An antibody Fv against a macrophage migration inhibitory factor-like protein

A site made largely of loops poses a particular chemical problem: much of what it offers is main chain, whose hydrogen bonds depend on distance and direction, while its nonpolar groups must be covered without crowding their polar neighbours. Such a site, bordered by helix and strand, was the subject here, on a macrophage migration inhibitory factor-like protein from Pentapetalae. Every structure and outcome described was computed, and none came from a binding experiment.

Target sequence: MPCLNISTNVSLEGVDTSSILSEATSTVAKIIGKPESYVMIVLKGSVPISFGGTEQPAAYGELVSIGGLNPDVNKKLSASIATILESKLKVPKSRYFLKFYDAKASDLTS

Starting Fv: VH: EVQLQQSGPELVKPGASVKISCKASGYTFTRFPMNWVKQSHGKNLEWIGLIRPYDDKTRYNQKFKGKATLTVDKSSRTAYMELLSLTSEDSAVYYCARNSQLLPIMAVWGAGTTVTVSS VL: DIQMTQTTSSLSASLGDRVTISCRASQDIRNYLHWYQQKPDGTVNLLIFYSDELNSGVPSRFSGSGSGTDYSLTISNLEQEDIATYFCQQWLGDSATFGGGTKLEIK

Computed backbone of the complex, before any changes:
């Protein structure tokens, strides 16, 4: 467990979403220090988003992890995911941010 | 209740092979990786590797590549470890241990299987 | 490989004592450090995960601490059932490594 949940107003029609999911999975696993088999990526496109009064391309993400988060890790995660979204979905880095949640095992159940 | 029932003790000759089992109950077998751990001289624990029952994907400690082979039988909810070309250094207690669902930690352990290699 | 060192191989203490077992990693393992208890009959139980998280059902007299390369397991108010060998184990990334174990005896 970590889980990265991304919402964007960019359409995923015609997008190679498997490539985004795979690259995000590898990136999250390497930076957090956990096996890829424990990483979940959720990507939602065509979500209405307004940021700074405009509906230009934007994204919002949330990352939940049972441990493995700190300020340095969070900076690396945010920067790496921003690069993926910019290159794959053309979301400007200035119109994306990521919220981090450090969960306890007792807060998550299966 | 979650249980891992391991096969009984094995006495084998050098150069032979052995296959030991770990039968799981009380949970959805395909959802959890199964680890194998070697304990030498009642002391040292060494991780051998793991197998994911869902798709048979394995990961081995490099030290045990070519020595150990991990497999599963989903229909019987049983994990297997085969040890090849046995030497006295393979005499040990071998544990199966199941990961937790959300973390790579060995949350449930079997009772161990003693393998004795004697000439 | 990340090496895990438990320099104390055996430890003797009295009932009711507070004992601390140390574990050192050869590199920063970022709190991916777990503690296991092996009873004399060979039974193995997970005690502590992620350095300081208590596994369900484990008595609160067990606690873990540490970061970076240095980690500790503390047992307060030692009880007879705590006779066991205690192993630390790291799982940073894709592989696991155990410490050599610390055998705890009650005098």
């Amino acid at each position: 467990m970590p889980c990265l949940n991304i919402s964007t107003n960019v359409s995923l029609e015609g997008v190679d979403t498997s490539s985004i999911l795979s690259e995000a999975t590898s990136t999250v696993a390497k930076i957090i220090g956990k096996p890829e088999s424990y990483v979940m990526i959720v990507l939602k496109g065509s979500v209405p988003i307004s940021f700074g009064g405009t509906e230009q391309p934007a994204a919002y993400g949330e990352l939940v992890s049972i441990g493995g988060l700190n300020p340095d890790v969070n900076k690396k995660l945010s920067a790496s995911i921003a690069t993926i979204l910019e290159s794959k979905l053309k979301v400007p880095k200035s119109r994306y941010f990521l919220k981090f949640y450090d969960a306890k095992a007792s807060d998550l159940t299966s | 209740e979650v249980q891992l029932q391991q096969s009984g003790p094995e006495l084998v000759k050098p150069g032979a092979s052995v296959k030991i089992s770990c039968k799981a109950s009380g949970y959805t077998f395909t959802r959890f990786p199964m680890n194998w751990v070697k304990q030498s001289h009642g002391k040292n624990l060494e991780w051998i590797g793991l197998i994911r029952p869902y798709d048979d994907k394995t990961r081995y400690n490099q030290k045990f590549k070519g020595k150990a082979t991990l497999t599963v039988d989903k229909s019987s909810r049983t994990a297997y470890m085969e040890l090849l070309s046995l030497t006295s250094e393979d005499s040990a207690v071998y544990y199966c241990a199941r990961n937790s669902q959300l973390l790579p930690i060995m949350a449930v352990w079997g009772a161990g299987t003693t393998v004795t290699v004697s000439s | 490989d990340i090496q895990m060192t438990q320099t104390t191989s055996s430890l003797s203490a009295s009932l009711g004592d507070r004992v601390t077992i140390s574990c050192r990693a050869s590199q920063d393992i970022r709190n991916y450090l777990h503690w296991y208890q092996q009873k004399p009959d060979g039974t193995v139980n997970l005690l502590i995960f992620y350095s300081d998280e208590l596994n369900s059902g484990v008595p609160s007299r067990f606690s873990g601490s540490g970061s970076g390369t240095d980690y500790s397991l503390t047992i307060s108010n030692l009880e007879q059932e705590d006779i066991a060998t205690y192993f630390c184990q790291q799982w940073l990334g894709d592989s696991a490594t155990f410490g050599g174990g610390t055998k705890l005896e009650i005098k």

Antibody residues carry the prefix H: or L: for the heavy or light chain and are numbered sequentially along each, not by an antibody scheme. Residues without a prefix belong to the target.

In the starting model, CDR-H3 lay against Met1, Pro35, Tyr38, Ile66, Leu108 and Ser110. The light chain met the stretch from Ile31 to Lys34, along with Gly67, Gly68, Lys104 and Ala105. This design served as the current lead until a mutant improved on it.

The first mutant combined H:Arg52Met, L:Arg30Ser and L:Tyr32His, and was expected to hurt binding severely. H:Arg52 in CDR-H2 had rested against Ser37. In CDR-L1, L:Arg30 had hydrogen-bonded to the backbone of Ile31 and Ile32, while L:Tyr32 bonded to that of Ile32 and covered Ile32, Gly33 and Lys34. Serine and histidine may have been too short to reach, but no reliable complex emerged in which to check.

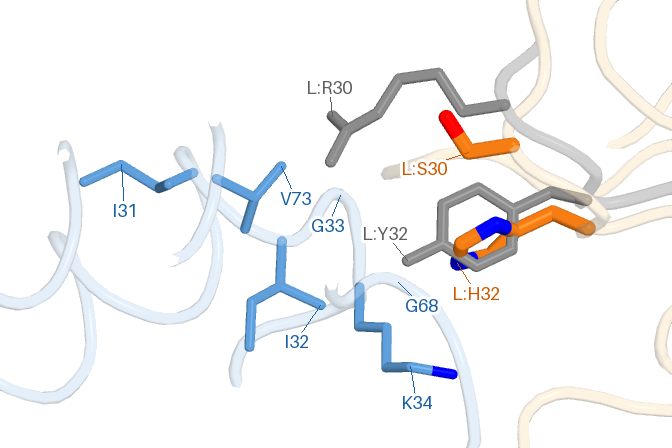
L:Tyr32His and L:Arg30Ser beside Ile31 to Lys34, with old side chains in gray, new ones in orange and target residues in blue. Each close-up shows one of several predicted models, with close polar atoms joined by dashes; only those that persist from model to model count as bonds in the text.

Pairing H:Leu102Phe with L:Arg30Phe was also expected to hurt badly. H:Leu102 in CDR-H3 had made a main-chain hydrogen bond with Met1 and nestled among Met1, Ile66 and Leu108. A rigid ring might have fitted poorly there, and phenylalanine could not supply the side-chain donors of L:Arg30. The binding mode became uncertain, and either mutation could have been responsible.

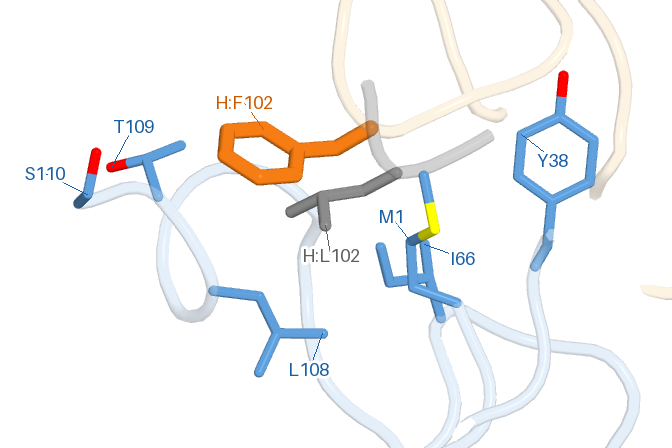
H:Leu102Phe among Met1, Tyr38, Ile66 and Leu108 to Ser110.

H:Leu103Pro, L:Tyr50Phe and L:Gly93Gln together were expected to do great harm. The backbone of H:Leu103 had bonded to Tyr38 while its side chain touched Ile66. L:Tyr50 in CDR-L2 had lain on Gly67 and bonded to the Gly68 backbone, and L:Gly93 in CDR-L3 had paired main chains with Gly33. Proline lacks an amide hydrogen and phenylalanine a hydroxyl, so several bonds were plausibly at risk, though the Fv could not be placed with confidence.

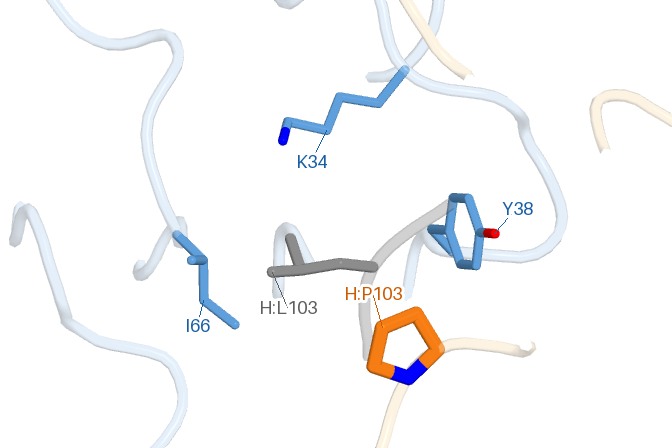
H:Leu103Pro with Lys34, Tyr38 and Ile66.

The mutant carrying H:Leu103Thr and L:Tyr32Trp was expected to hurt heavily. Threonine offered less nonpolar surface to Ile66, and tryptophan replaced the phenol beside Ile32 with a wider ring whose donor pointed elsewhere. Without a dependable pose, both explanations remained conjecture.

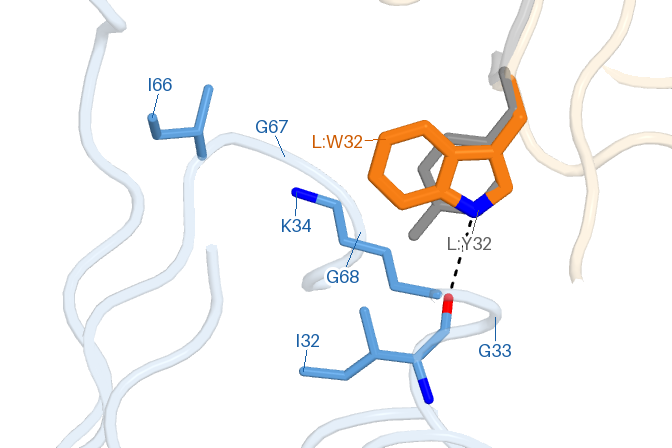
L:Tyr32Trp between Ile32 to Lys34 and Ile66 to Gly68.

With H:Arg52Thr and L:Gly93Val, the predicted damage was again large. Threonine shortened the side chain that had reached Ser37, and valine put a branched group where glycine had closely approached Gly33. Crowding of that main-chain pairing was possible, but the model settled on no clear arrangement.

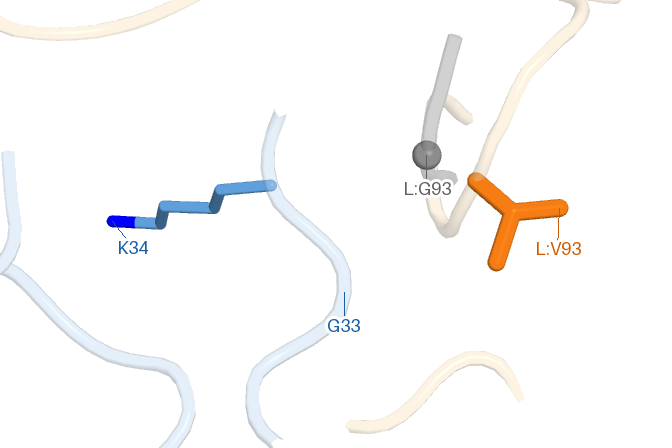
L:Gly93Val next to Gly33 and Lys34.

H:Asn99Glu alone was expected to make little difference. The CDR-H3 asparagine had hydrogen-bonded to Tyr38, and glutamate did likewise. Either an amide or a carboxylate can accept a bond from a tyrosine hydroxyl, which probably explained the tolerance. The current lead was retained.

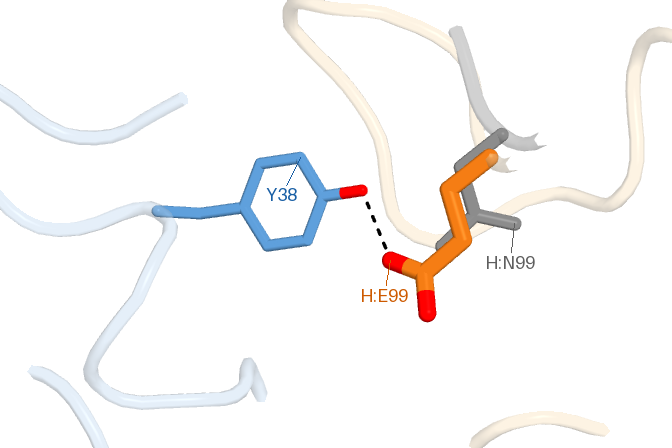
H:Asn99Glu beside Tyr38.

L:Tyr32Val with L:Leu92Ile was expected to hurt greatly, and yielded no trustworthy pose. Valine had neither the hydroxyl to bond with the Ile32 backbone nor the ring to cover the adjoining residues. L:Leu92 in CDR-L3 had only grazed Gly33, making the tyrosine the likelier cause, although the two were not separated.

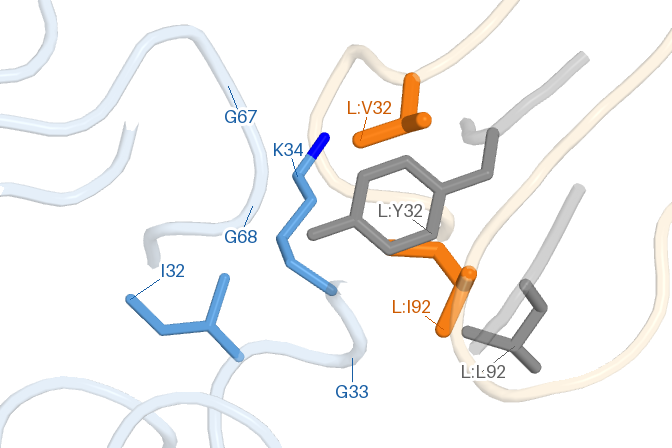
L:Tyr32Val and L:Leu92Ile near Ile32 to Lys34, Gly67 and Gly68.

Another double mutant, H:Leu102Tyr with L:Asp94Ile, was expected to hurt severely. L:Asp94 in CDR-L3 had scarcely reached Pro35, whereas H:Leu102 had been closely surrounded. The modelled complex lost definition, as it had with phenylalanine at this heavy-chain position, suggesting that an aromatic ring was ill suited to the space by Met1.

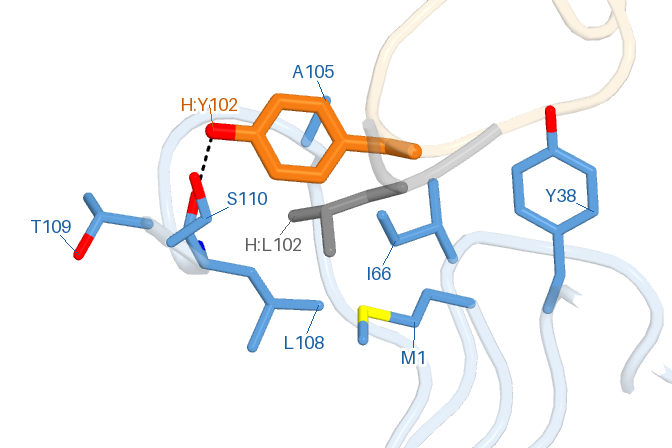
H:Leu102Tyr amid Met1, Tyr38, Ile66, Ala105 and Leu108 to Ser110.

H:Leu103Phe was expected to help. Leucine had packed against Ile66, and phenylalanine kept that contact while extending to Lys34, although the backbone bond to Tyr38 no longer appeared. The ring presumably covered the hydrocarbon part of the lysine as well as the isoleucine, a span that the smaller proline and threonine were unlikely to match. This mutant became the current lead.

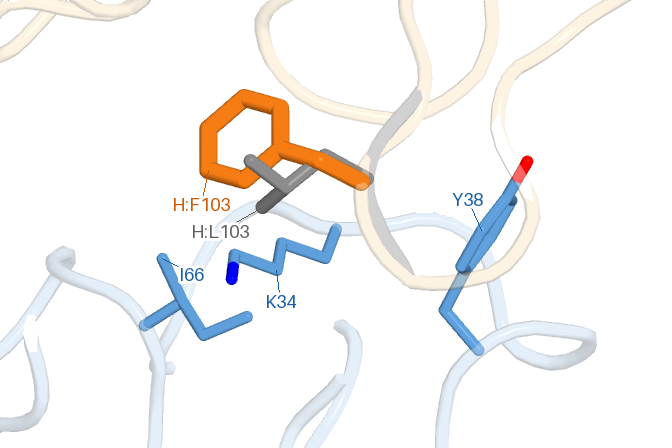
H:Leu103Phe alongside Lys34, Tyr38 and Ile66.

On that background, H:Asn99Glu, H:Ser100Gly and H:Gln101Ser were jointly expected to help. Glutamate kept the hydrogen bond to Tyr38 and also leaned on that residue, glycine preserved the backbone bond to Tyr38, and serine still bonded to Ser110, though without the glutamine's packing. H:Phe103 regained its backbone bond to Tyr38 and H:Pro104 reached Lys34, while H:Arg52 left Ser37. The loop may have seated itself better, but no single mutation could be credited. All three were carried forward.

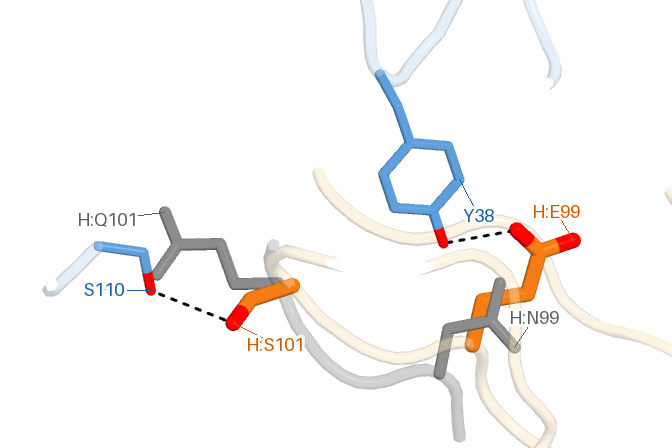
H:Gln101Ser and H:Asn99Glu with Tyr38 and Ser110.

H:Pro104Trp was expected to hurt sharply, even on its own. The proline had fitted against Lys34, Pro35 and Tyr38, and with tryptophan no credible pose was found. A compact ring that also restrained the CDR-H3 backbone had given way to a bulky one, so both crowding and altered loop shape were plausible causes.

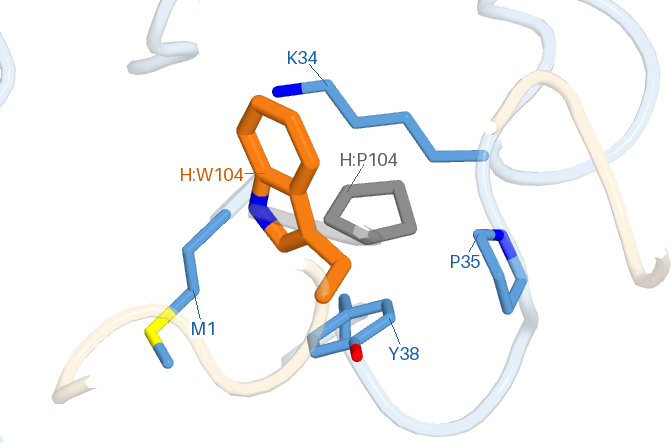
H:Pro104Trp near Met1, Lys34, Pro35 and Tyr38.

The combination of H:Pro104Phe and L:Tyr32Leu was likewise expected to do serious harm. It again put an aromatic group in the proline's place, and removed the hydroxyl that had bonded to Ile32. The placement of the Fv became doubtful, consistent with earlier replacements at both positions.

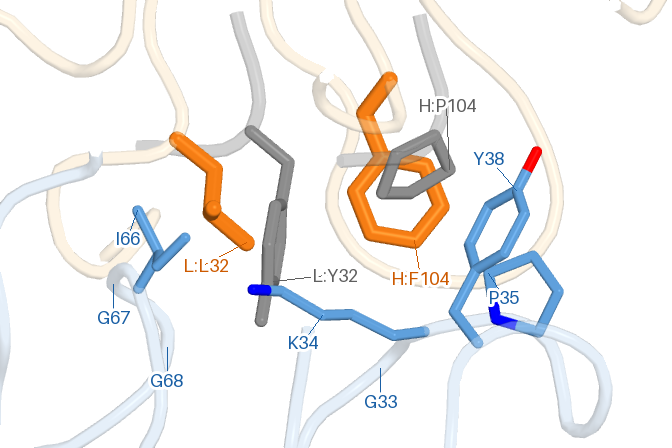
L:Tyr32Leu and H:Pro104Phe near Gly33 to Pro35, Tyr38 and Ile66 to Gly68.

H:Met106Phe together with L:Asn31Arg was expected to help. Neither position, in CDR-H3 and CDR-L1 respectively, made persistent contact with the target before or after, so the contacts did not explain the gain. Indirect support of the loops was one possibility. Both mutations entered the current lead.

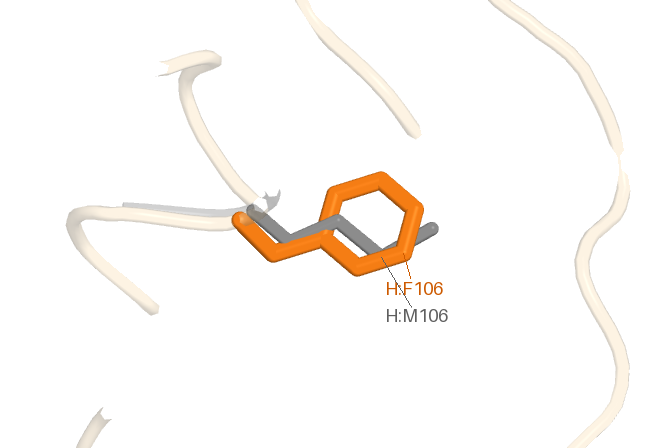
H:Met106Phe, with no target residue near enough to be drawn.

The framework mutation L:Phe49Leu was expected to hurt markedly. Leucine still touched Ala105, as phenylalanine had, but the surroundings shifted. H:Leu102 lost Ile66, H:Phe103 lost Lys34 and L:Tyr50 lost its packing on Gly67. New contacts, from H:Phe103 to Ala105 and from L:Arg30 to the Gly68 backbone, evidently did not compensate. The aromatic ring may have braced its neighbours in a way that leucine could not.

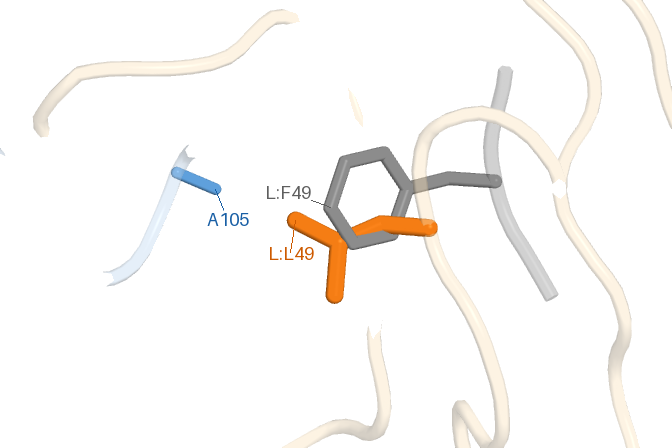
L:Phe49Leu beside Ala105.

L:Ala96Ile, in CDR-L3, was expected to help and was adopted into the current lead. Neither alanine nor isoleucine engaged the target consistently, leaving the benefit unexplained by contacts. The larger nonpolar side chain might have improved packing within the Fv.

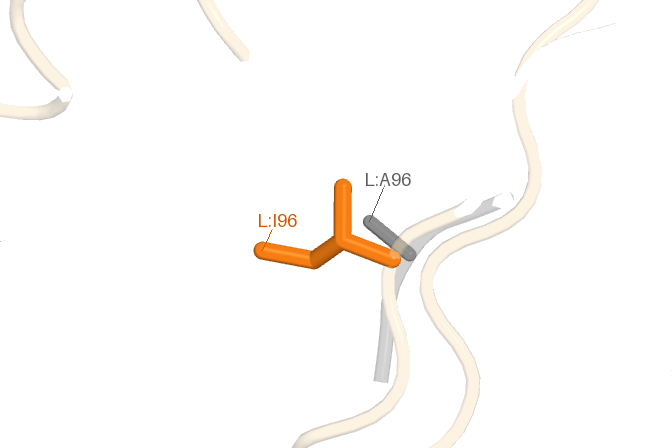
L:Ala96Ile, which has no target residue close enough to show.

For L:Asp94Val, essentially no change was expected. The aspartate's marginal contact with Pro35 disappeared, and valine made no lasting contact of its own. The position seemed to contribute little, which strengthened the suspicion that H:Leu102Tyr had caused the harm when paired with L:Asp94Ile. Aspartate was kept.

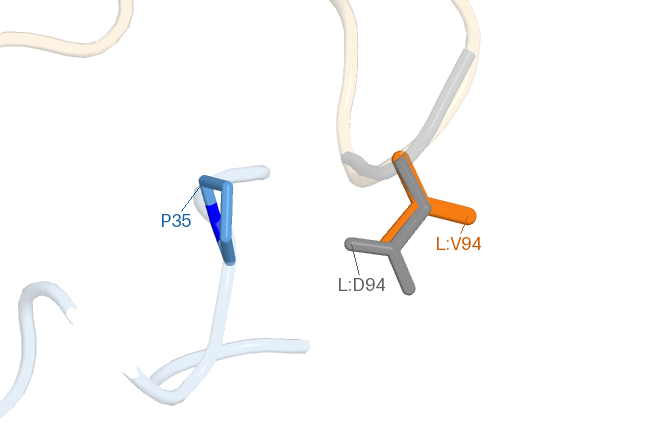
L:Asp94Val near Pro35.

H:Ile105Thr, L:Tyr50Lys and L:Gly93Ser in combination were expected to hurt. Threonine, like the CDR-H3 isoleucine before it, only brushed Tyr38. Serine retained the main-chain bond to Gly33 and added packing there, and L:Tyr32 gained contact with Gly68. Lysine lay along Ile66 and Gly67 but lacked the tyrosine's bond to the Gly68 backbone. That loss was a reasonable, though unisolated, explanation, and the mutant was set aside.

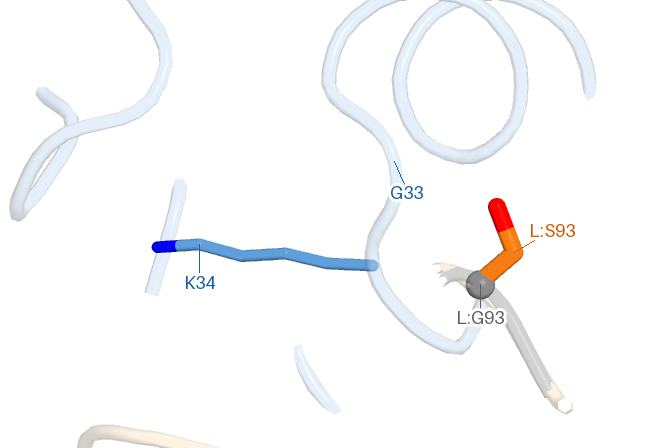
L:Gly93Ser against Gly33 and Lys34.

The best design overall was therefore the lead that emerged with L:Ala96Ile, and it also carried H:Asn99Glu, H:Ser100Gly, H:Gln101Ser, H:Leu103Phe, H:Met106Phe and L:Asn31Arg. It was predicted to be far better than the starting Fv, with a confidently modelled interface.

Final Fv: VH: EVQLQQSGPELVKPGASVKISCKASGYTFTRFPMNWVKQSHGKNLEWIGLIRPYDDKTRYNQKFKGKATLTVDKSSRTAYMELLSLTSEDSAVYYCAREGSLFPIFAVWGAGTTVTVSS VL: DIQMTQTTSSLSASLGDRVTISCRASQDIRRYLHWYQQKPDGTVNLLIFYSDELNSGVPSRFSGSGSGTDYSLTISNLEQEDIATYFCQQWLGDSITFGGGTKLEIK

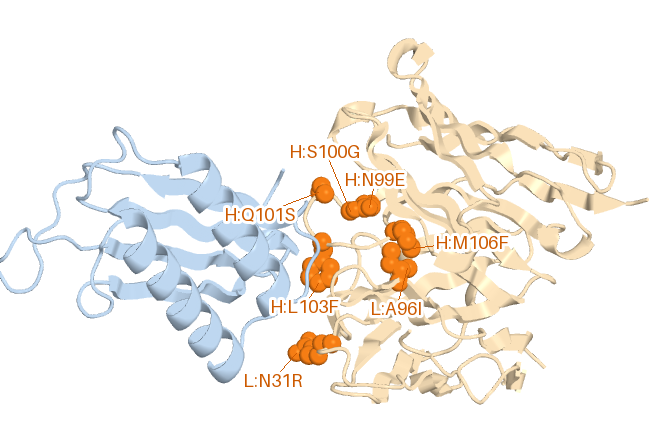
The whole final complex, with the target in pale blue, the Fv in pale orange and side chains that differ from the start as orange spheres.

The predictions favored a CDR-H3 that combined hydrogen bonds with closely sized nonpolar groups. Tyr38 was held by H:Glu99 and the backbones of H:Gly100 and H:Phe103, and Ser110 by H:Ser101. H:Leu102 paired main chains with Met1 and packed against Ile66 and Leu108 to Ser110. An aromatic ring was favored at H:103, spanning Lys34 and Ile66, whereas H:104 called for compact proline against Pro35 and Tyr38.

From the light chain, the predictions favored partners for the target's exposed backbone: L:Arg30 for Ile31 and Ile32, L:Tyr32 for Ile32, L:Tyr50 for Gly68 and L:Gly93 for Gly33. L:Phe49 covered Ala105, and L:Trp91 rested on Pro35. Away from direct contact, isoleucine at L:96 and the pairing of H:Phe106 with L:Arg31 were preferred.

The clearest changes to avoid were tryptophan at H:104 and leucine at L:49, each predicted to be harmful alone. Aromatic rings at H:102, branched or long side chains at L:93, and replacements of L:Arg30, L:Tyr32 or L:Tyr50 were also disfavored, though only on the evidence of combined mutations.